Nanobody changes against a peptidase M15C domain-containing protein

Target, peptidase M15C domain-containing protein: MTLSEKQQLFTVMVANLIHWAEEHGYRLTFGEAYRTPEQAALNAKKGSGITNSLHTQRLAVDFNLFVNGQYKTNTADYLPLGEYWESLGGTWGGRFKSRPDGNHFSLEHNGVR

Starting nanobody, numbered sequentially rather than by an antibody scheme: EVQLVESGGGLVQPGGSLRLSCAASGFRNFVFAMSWVRQAPGKGLEWIGRIDAVGKAYYNPSLKSLVTISRDNSKNTLYLQMNSLRAEDTATYYCAKHKPGVPPGSRSIGDLDYWGQGTTVTVSS

Structure prediction before any mutation:
Amino acid sequence: MTLSEKQQLFTVMVANLIHWAEEHGYRLTFGEAYRTPEQAALNAKKGSGITNSLHTQRLAVDFNLFVNGQYKTNTADYLPLGEYWESLGGTWGGRFKSRPDGNHFSLEHNGVR
Amino acid sequence: EVQLVESGGGLVQPGGSLRLSCAASGFRNFVFAMSWVRQAPGKGLEWIGRIDAVGKAYYNPSLKSLVTISRDNSKNTLYLQMNSLRAEDTATYYCAKHKPGVPPGSRSIGDLDYWGQGTTVTVSS
């Protein structure tokens, strides 16, 4: 699968997640989707990201979750979305051991999550 | 309406090979994990394997040396390649869609929510 084919698959998988979330009472807003290489380098310098982040390759997106009008801030709150995303073949950031990130949804690429 | 249609079954001699296809339609997008399952005459259902949208496949350990699952998302099509077929591989072969939220590598048939009608493979001299 070429990079552009994977990016197209990712986009369609995100659309599917959004529709599923809406059907199940999960309201979403976008967090970060595309991240410039400059921003990724800055995040890595601060210790808050990596330079080869999947956000720089259009293979990751962050979401903010609202349930009954309440913004959800704990990784565990995102578990239903994470499990759905994983069932499609995606990588959910809530599984990351050192820095769980429930907002993060991606496709693994070249060993990067 | 979601539809799954298997094809490529038929009569094959022992030792032969066969490729089955599963054409999917009625999906807004073809991003779900898919499985192949078979049922020999008078027997229960046997899970063969699962493949996710990114092409990672998981197999029944007893069959993994005999089968290969692939998919072509551009054609909404799932494939099952079978080699070195034996009389005991005579069965109806089904493709099916997984419910979302099931852990990767799950072997559960109970998590399959849409099934094709099946294609019959007969391995006989």

All structures and binding outcomes here are computed predictions, not laboratory measurements.

Mutant 1. F32->N + P100->F. In the starting binder, our first reference, F32 in CDR1 rests against target L88 and P100 in CDR3 against target Y84. The mutant scores far below the reference. It has no reliable binding pose. Losing a hydrophobic contact or replacing a rigid proline with a bulky ring could each be responsible.

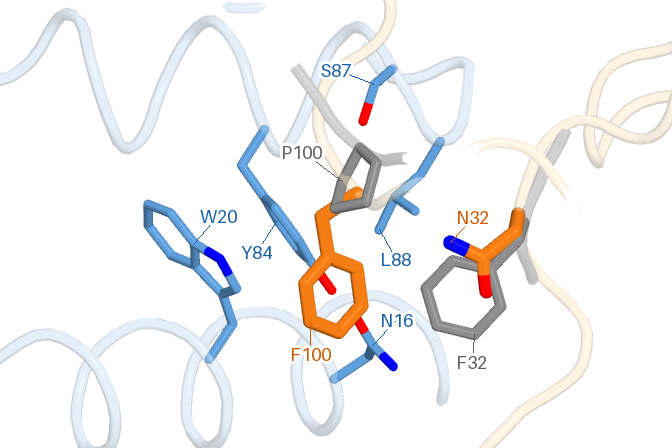
F32->N + P100->F overlaid on the reference pose near target Y84 and L88, with old side chains gray, new ones orange and target residues blue. Each close-up shows one of several predicted models, with close polar atoms joined by dashes; only those that persist from model to model count as bonds in the text.

Mutant 2. V31->R. This CDR1 valine touches target M13, N16 and L88, all in helices. The change is predicted to be very harmful, and the binder can no longer be placed with confidence. A long, charged side chain probably suits this largely nonpolar spot poorly.

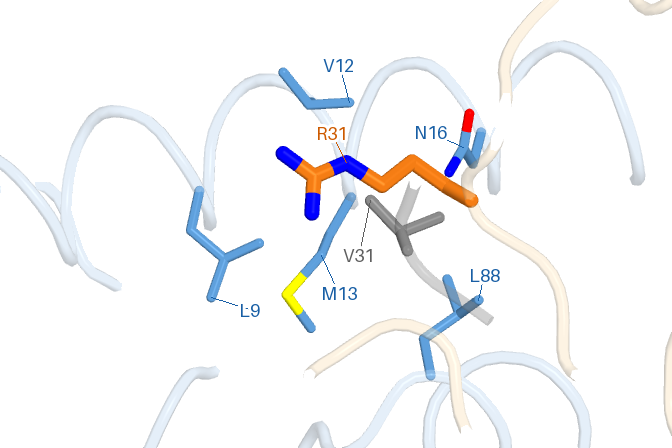
V31->R beside target M13, N16 and L88.

Mutant 3. V31->T + A53->D. V31 meets target M13, N16 and L88, while A53 in CDR2 shares a backbone hydrogen bond with target L88. This is expected to be a much weaker binder. No dependable pose emerges. Both changes put polar groups where shedding water may be costly, but their effects cannot be separated.

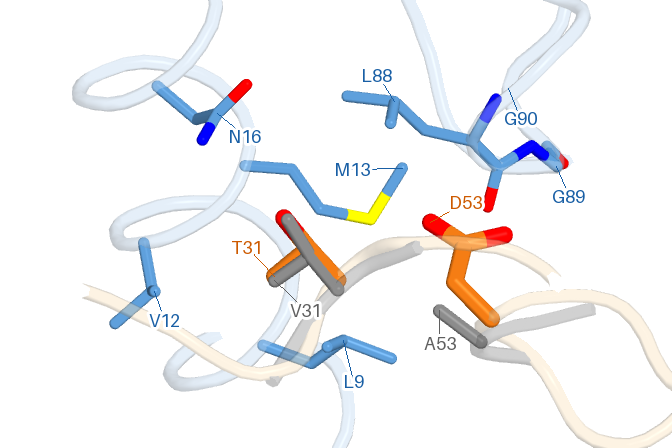
V31->T + A53->D overlaid on the reference pose near target M13, N16 and L88.

Mutant 4. V31->F + V102->Y. V31 lies against target M13, N16 and L88, whereas V102 in CDR3 only grazes target S87. The pair is expected to hurt badly, and leaves the binding geometry uncertain. Phenylalanine keeps position 31 hydrophobic, so size may be the problem, although the tyrosine could also contribute.

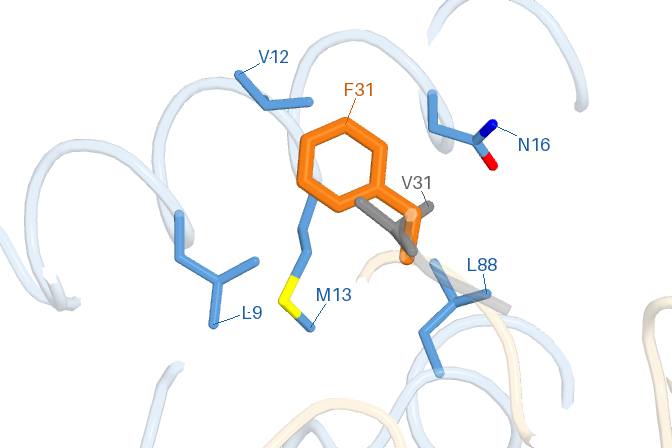
V31->F overlaid on the reference pose near target V12, M13 and N16.

Mutant 5. N29->S + A53->V. N29 in CDR1 touches target V12 and hydrogen-bonds to target N16; A53 bonds to the target L88 backbone. The result scores far below the reference, with no trustworthy pose. Serine may be too short to reach target N16, or the branched valine may crowd the backbone pairing.

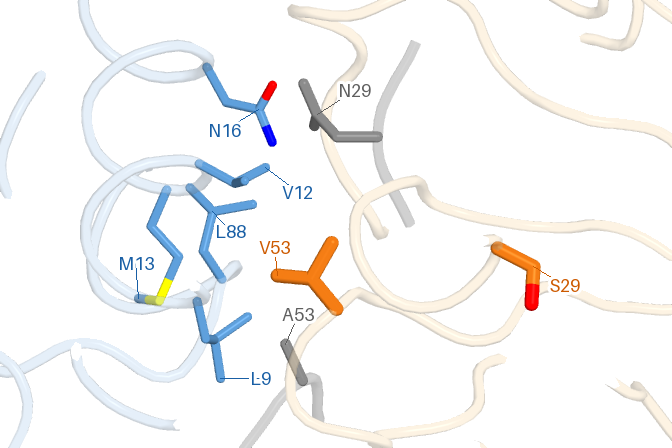
N29->S + A53->V with target V12, N16 and L88.

Mutant 6. N29->T + P100->T. The asparagine contacts target V12 and N16, and the proline contacts target Y84. Together the threonines are predicted to be very harmful. The complex is too uncertain for contacts to be read, but losing the amide's hydrogen bond or the proline's restraint on CDR3 could account for this.

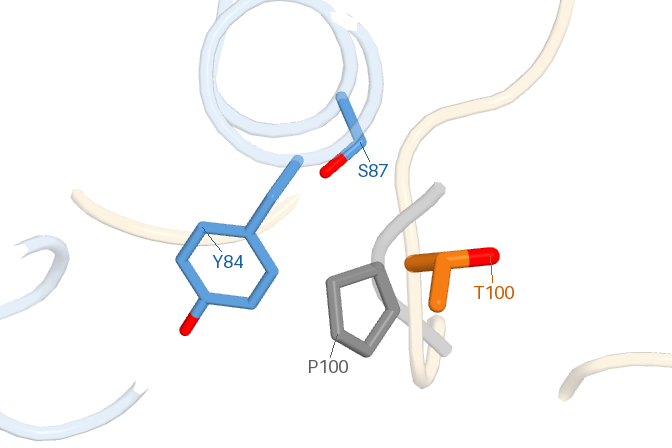
P100->T overlaid on the reference pose near target Y84 and S87.

Mutant 7. P100->R + G101->L. In CDR3, P100 leans on target Y84 and the G101 backbone hydrogen-bonds to target S87. The mutant is expected to be a far weaker binder, and finds no convincing placement. Replacing proline and glycine together may reshape the loop, and the added positive charge is another possible cause.

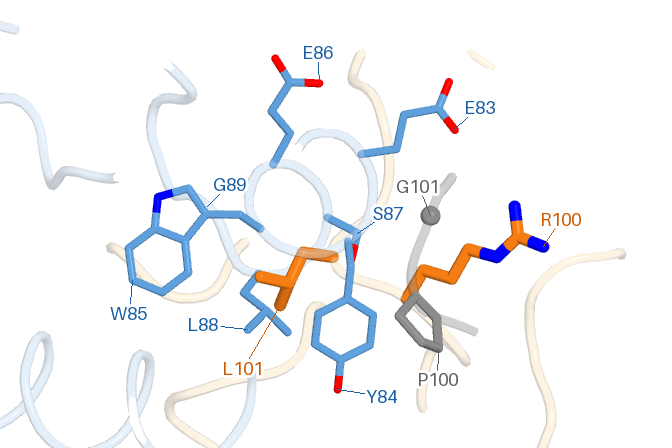
P100->R + G101->L overlaid on the reference pose near target E83, Y84 and S87.

Mutant 8. H98->D + P103->S. Neither CDR3 residue has a lasting contact with the target. The changes are predicted to be harmless but bring no gain, so the starting design remains the reference. The new side chains also stay clear of the target, which probably explains the tolerance.

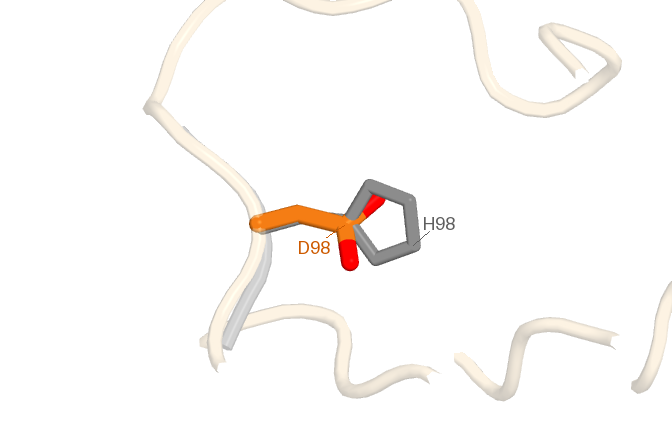
H98->D, with no target residue near enough to draw.

Mutant 9. P100->D. The proline lies against target Y84. This mutant is expected to be a much stronger binder and becomes the reference. D100 touches target W20 as well as Y84. CDR1 also shifts: V31 gains target L9 and V12 and exchanges its packing against target N16 for a backbone hydrogen bond, while V31 and F32 both leave target L88. Aspartate is not an obvious partner for aromatic rings, so the benefit may come from a freer loop and a reseated binder.

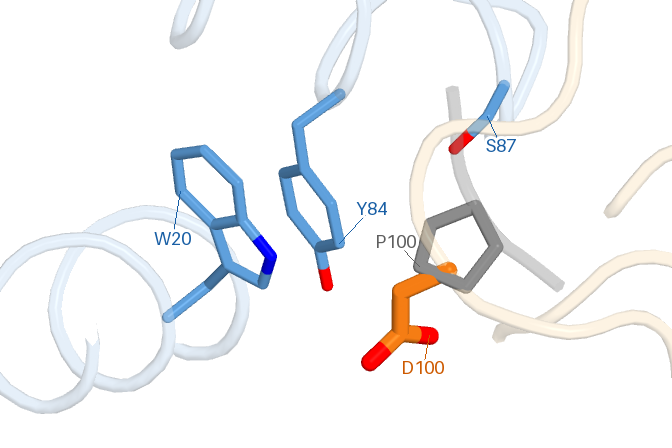
P100->D with target W20, Y84 and S87.

Mutant 10. A33->V + V102->T. A33 in CDR1 and V102 in CDR3 each brush target S87. The pair is expected to help and is carried into the reference. Both new residues still only skim target S87. In CDR2, however, D52 now touches target L88 and V54 forms a backbone-to-backbone hydrogen bond with it, while G101 in CDR3 loses its bond to target S87. The gain seems indirect, through a closer CDR2 fit, and cannot be assigned to either change.

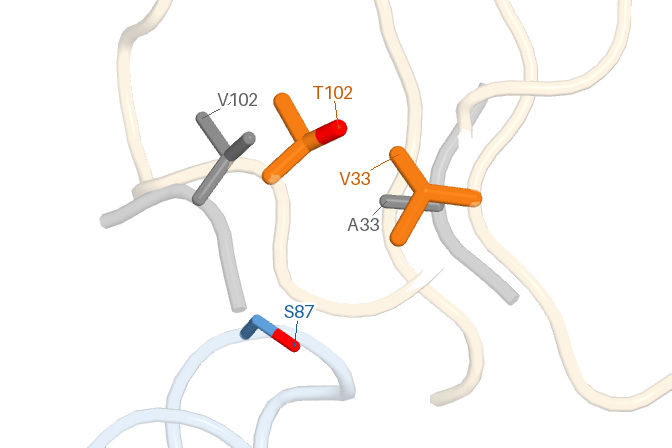
A33->V + V102->T beside target S87.

Mutant 11. V54->I + G101->L. V54 now contacts target L9, M13, G89 and L107 and bonds to the target L88 backbone; G101 lightly touches target Y84 and S87. The mutant scores about level with the reference and is not kept. L101 reaches target W20, E83 and Y84, and D100 regains target W20, but I54 loses target L107 and the backbone bond. Gains and losses may cancel.

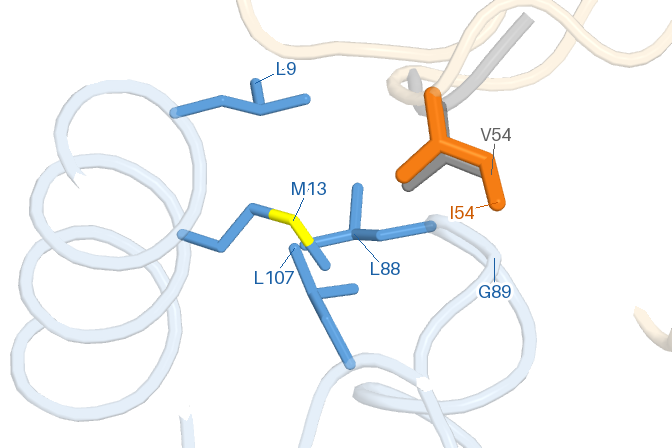
V54->I among target L9, M13, L88, G89 and L107.

Mutant 12. V31->M + P104->Y. V31 sits against target L9, V12 and M13, with a backbone bond to target N16; P104 in CDR3 rests on target S87. The combination is predicted to be very harmful. M31 keeps the bond but trades target M13 for packing against N16, and Y104 makes no lasting contact. The compact originals probably fit better, though either change could dominate.

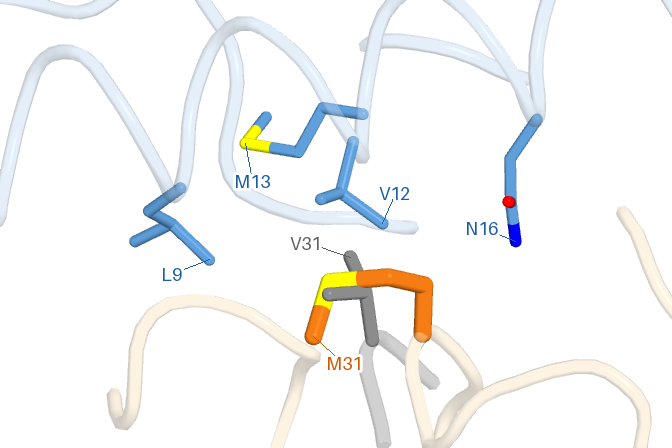
V31->M with target L9, V12, M13 and N16.

Mutant 13. A53->F + D100->Y. A53 touches target L88 and bonds to its backbone; D100 contacts target Y84 and lies near the likewise negative target E23. These changes are expected to hurt severely, and no credible pose remains. A ring at 53 may obstruct the backbone pairing, or tyrosine may undo the aspartate's benefit despite removing a possible repulsion.

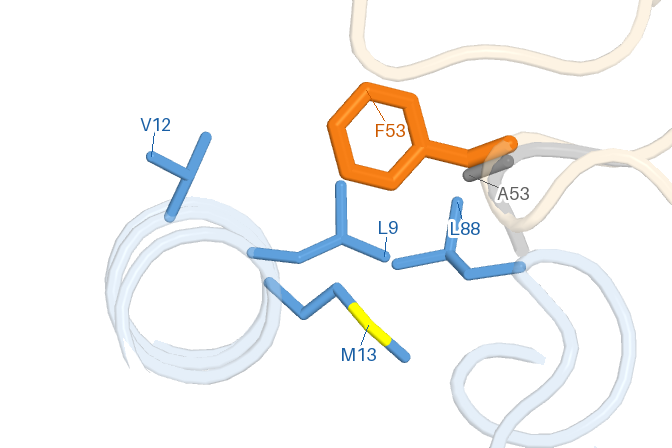
A53->F near target L9, V12, M13 and L88.

Mutant 14. D100->L + T102->L. D100 sits on target Y84 near target E23, and T102 grazes target S87. The mutant scores below the reference. L100 loses target Y84 and only brushes target W20, while L102 stays marginal at target S87. Hydrophobicity alone seems insufficient to engage this aromatic patch.

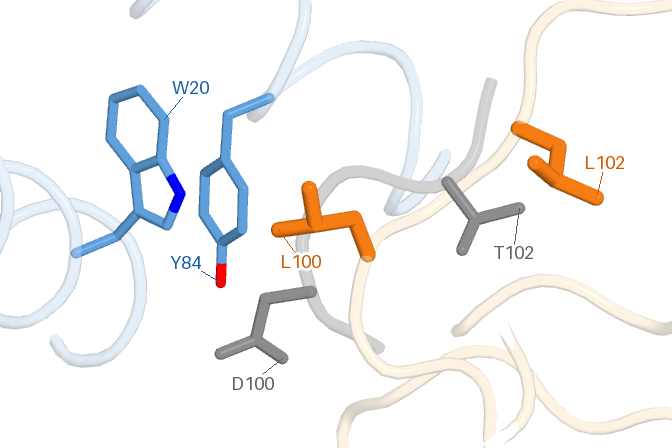
D100->L + T102->L with target W20 and Y84.

Mutant 15. D52->L + H98->D. D52 in CDR2 contacts target L88 and G89, while H98 has no regular target partner. The pair is predicted to be helpful and becomes the reference. L52 keeps both contacts, D98 stays off the target, V33 gains target L88 and V54 loses target L9. Leucine plausibly suits this nonpolar surface better than a carboxylate. The neutral result for H98->D in mutant 8 also points toward position 52, though neither change is tested alone.

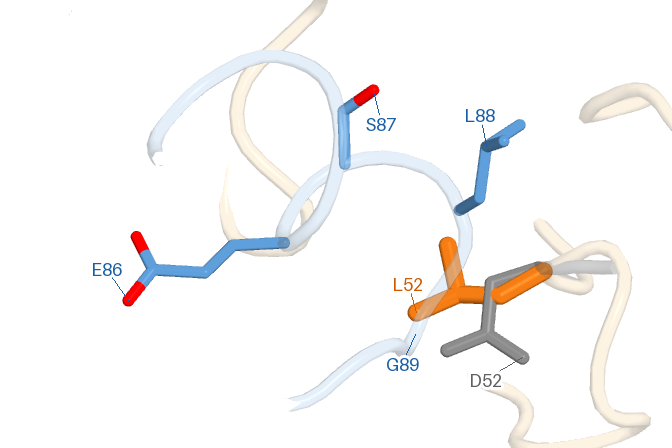
D52->L beside target S87, L88 and G89.

Mutant 16. R28->K + L52->Y. R28 in CDR1 lies against target H19, and L52 against target L88 and G89. This is expected to be a much weaker binder than the reference. K28 only skims target N16 and H19. Y52 adds target S87, V54 recovers target L9, and G101 bonds to target S87 again. However, V33 and A53 lose target L88, including the A53 backbone bond. The larger ring may pry CDR2 away, and losing arginine's flat guanidinium group may add to the cost.

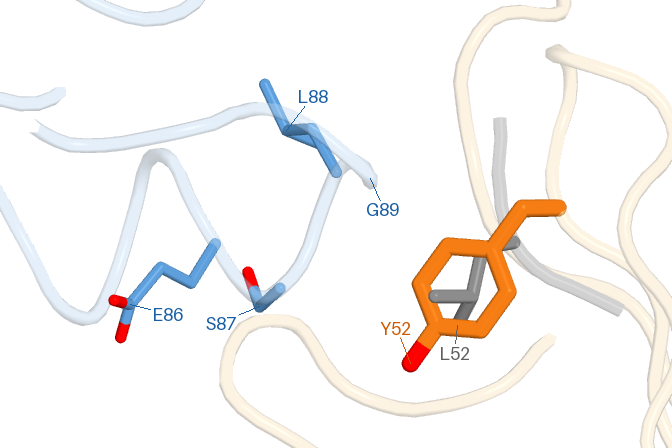
L52->Y beside target S87, L88 and G89.

Mutant 17. G101->F. The glycine makes only glancing contact with target Y84 and S87. The change is expected to hurt, so the reference stands. F101 packs against target W20, E83 and Y84, but V33 loses target L88 and P104 loses target S87. As with leucine in mutant 11, filling this space gives no net gain, possibly because contacts elsewhere are sacrificed.

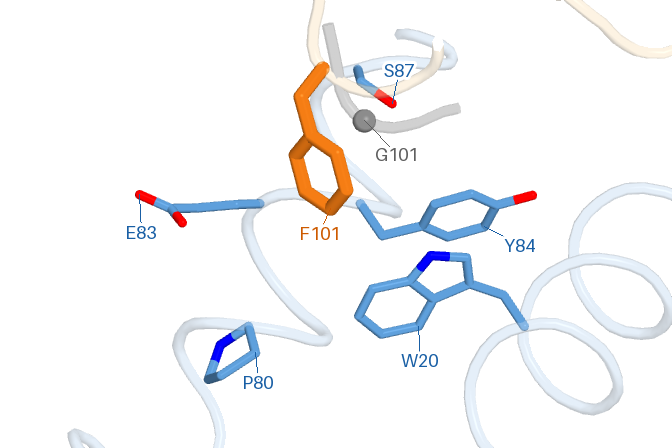
G101->F with target W20, E83, Y84 and S87.

The best design is mutant 15, which carries A33->V + D52->L + H98->D + P100->D + V102->T. Its interface is modelled with confidence, and it is expected to be a much stronger binder than the starting nanobody.

Final sequence: EVQLVESGGGLVQPGGSLRLSCAASGFRNFVFVMSWVRQAPGKGLEWIGRILAVGKAYYNPSLKSLVTISRDNSKNTLYLQMNSLRAEDTATYYCAKDKDGTPPGSRSIGDLDYWGQGTTVTVSS

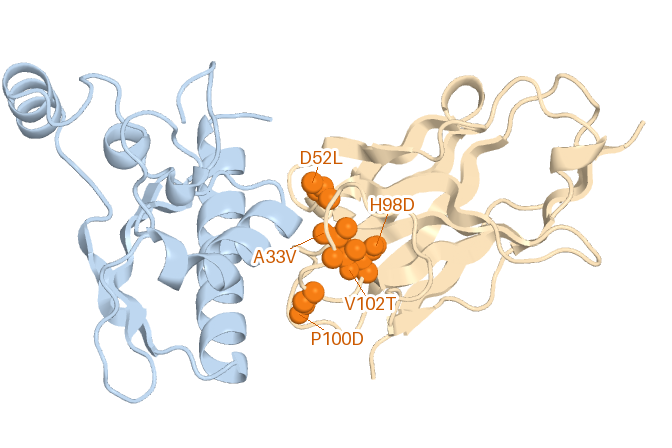
The whole final complex, with the target pale blue, the binder pale orange and side chains that differ from the start as orange spheres.

Against this target, the predictions favor a close fit of mostly compact side chains, supported by backbone hydrogen bonds. In CDR1, they favor valine at 31 against target L9, V12 and M13, with its backbone bonded to target N16. Beside it, the N29 amide reaches target N16 and R28 lies on target H19. Around target L88 and G89, they favor aliphatic residues: V33, L52, a small A53 and V54, the last two bonded to the target L88 backbone. In CDR3, aspartate at 100 against target Y84 is the only gain traced to a single change, and P104 supplies a contact with target S87.

The predictions disfavor arginine at binder position 31 and phenylalanine at 101. Paired changes also argue, less directly, against other replacements at 31, larger residues at 53, tyrosine at 52 and shortening N29. Extra contacts appear to be a poor trade when they loosen the hold of binder positions 33, 53 and 54 on target L88.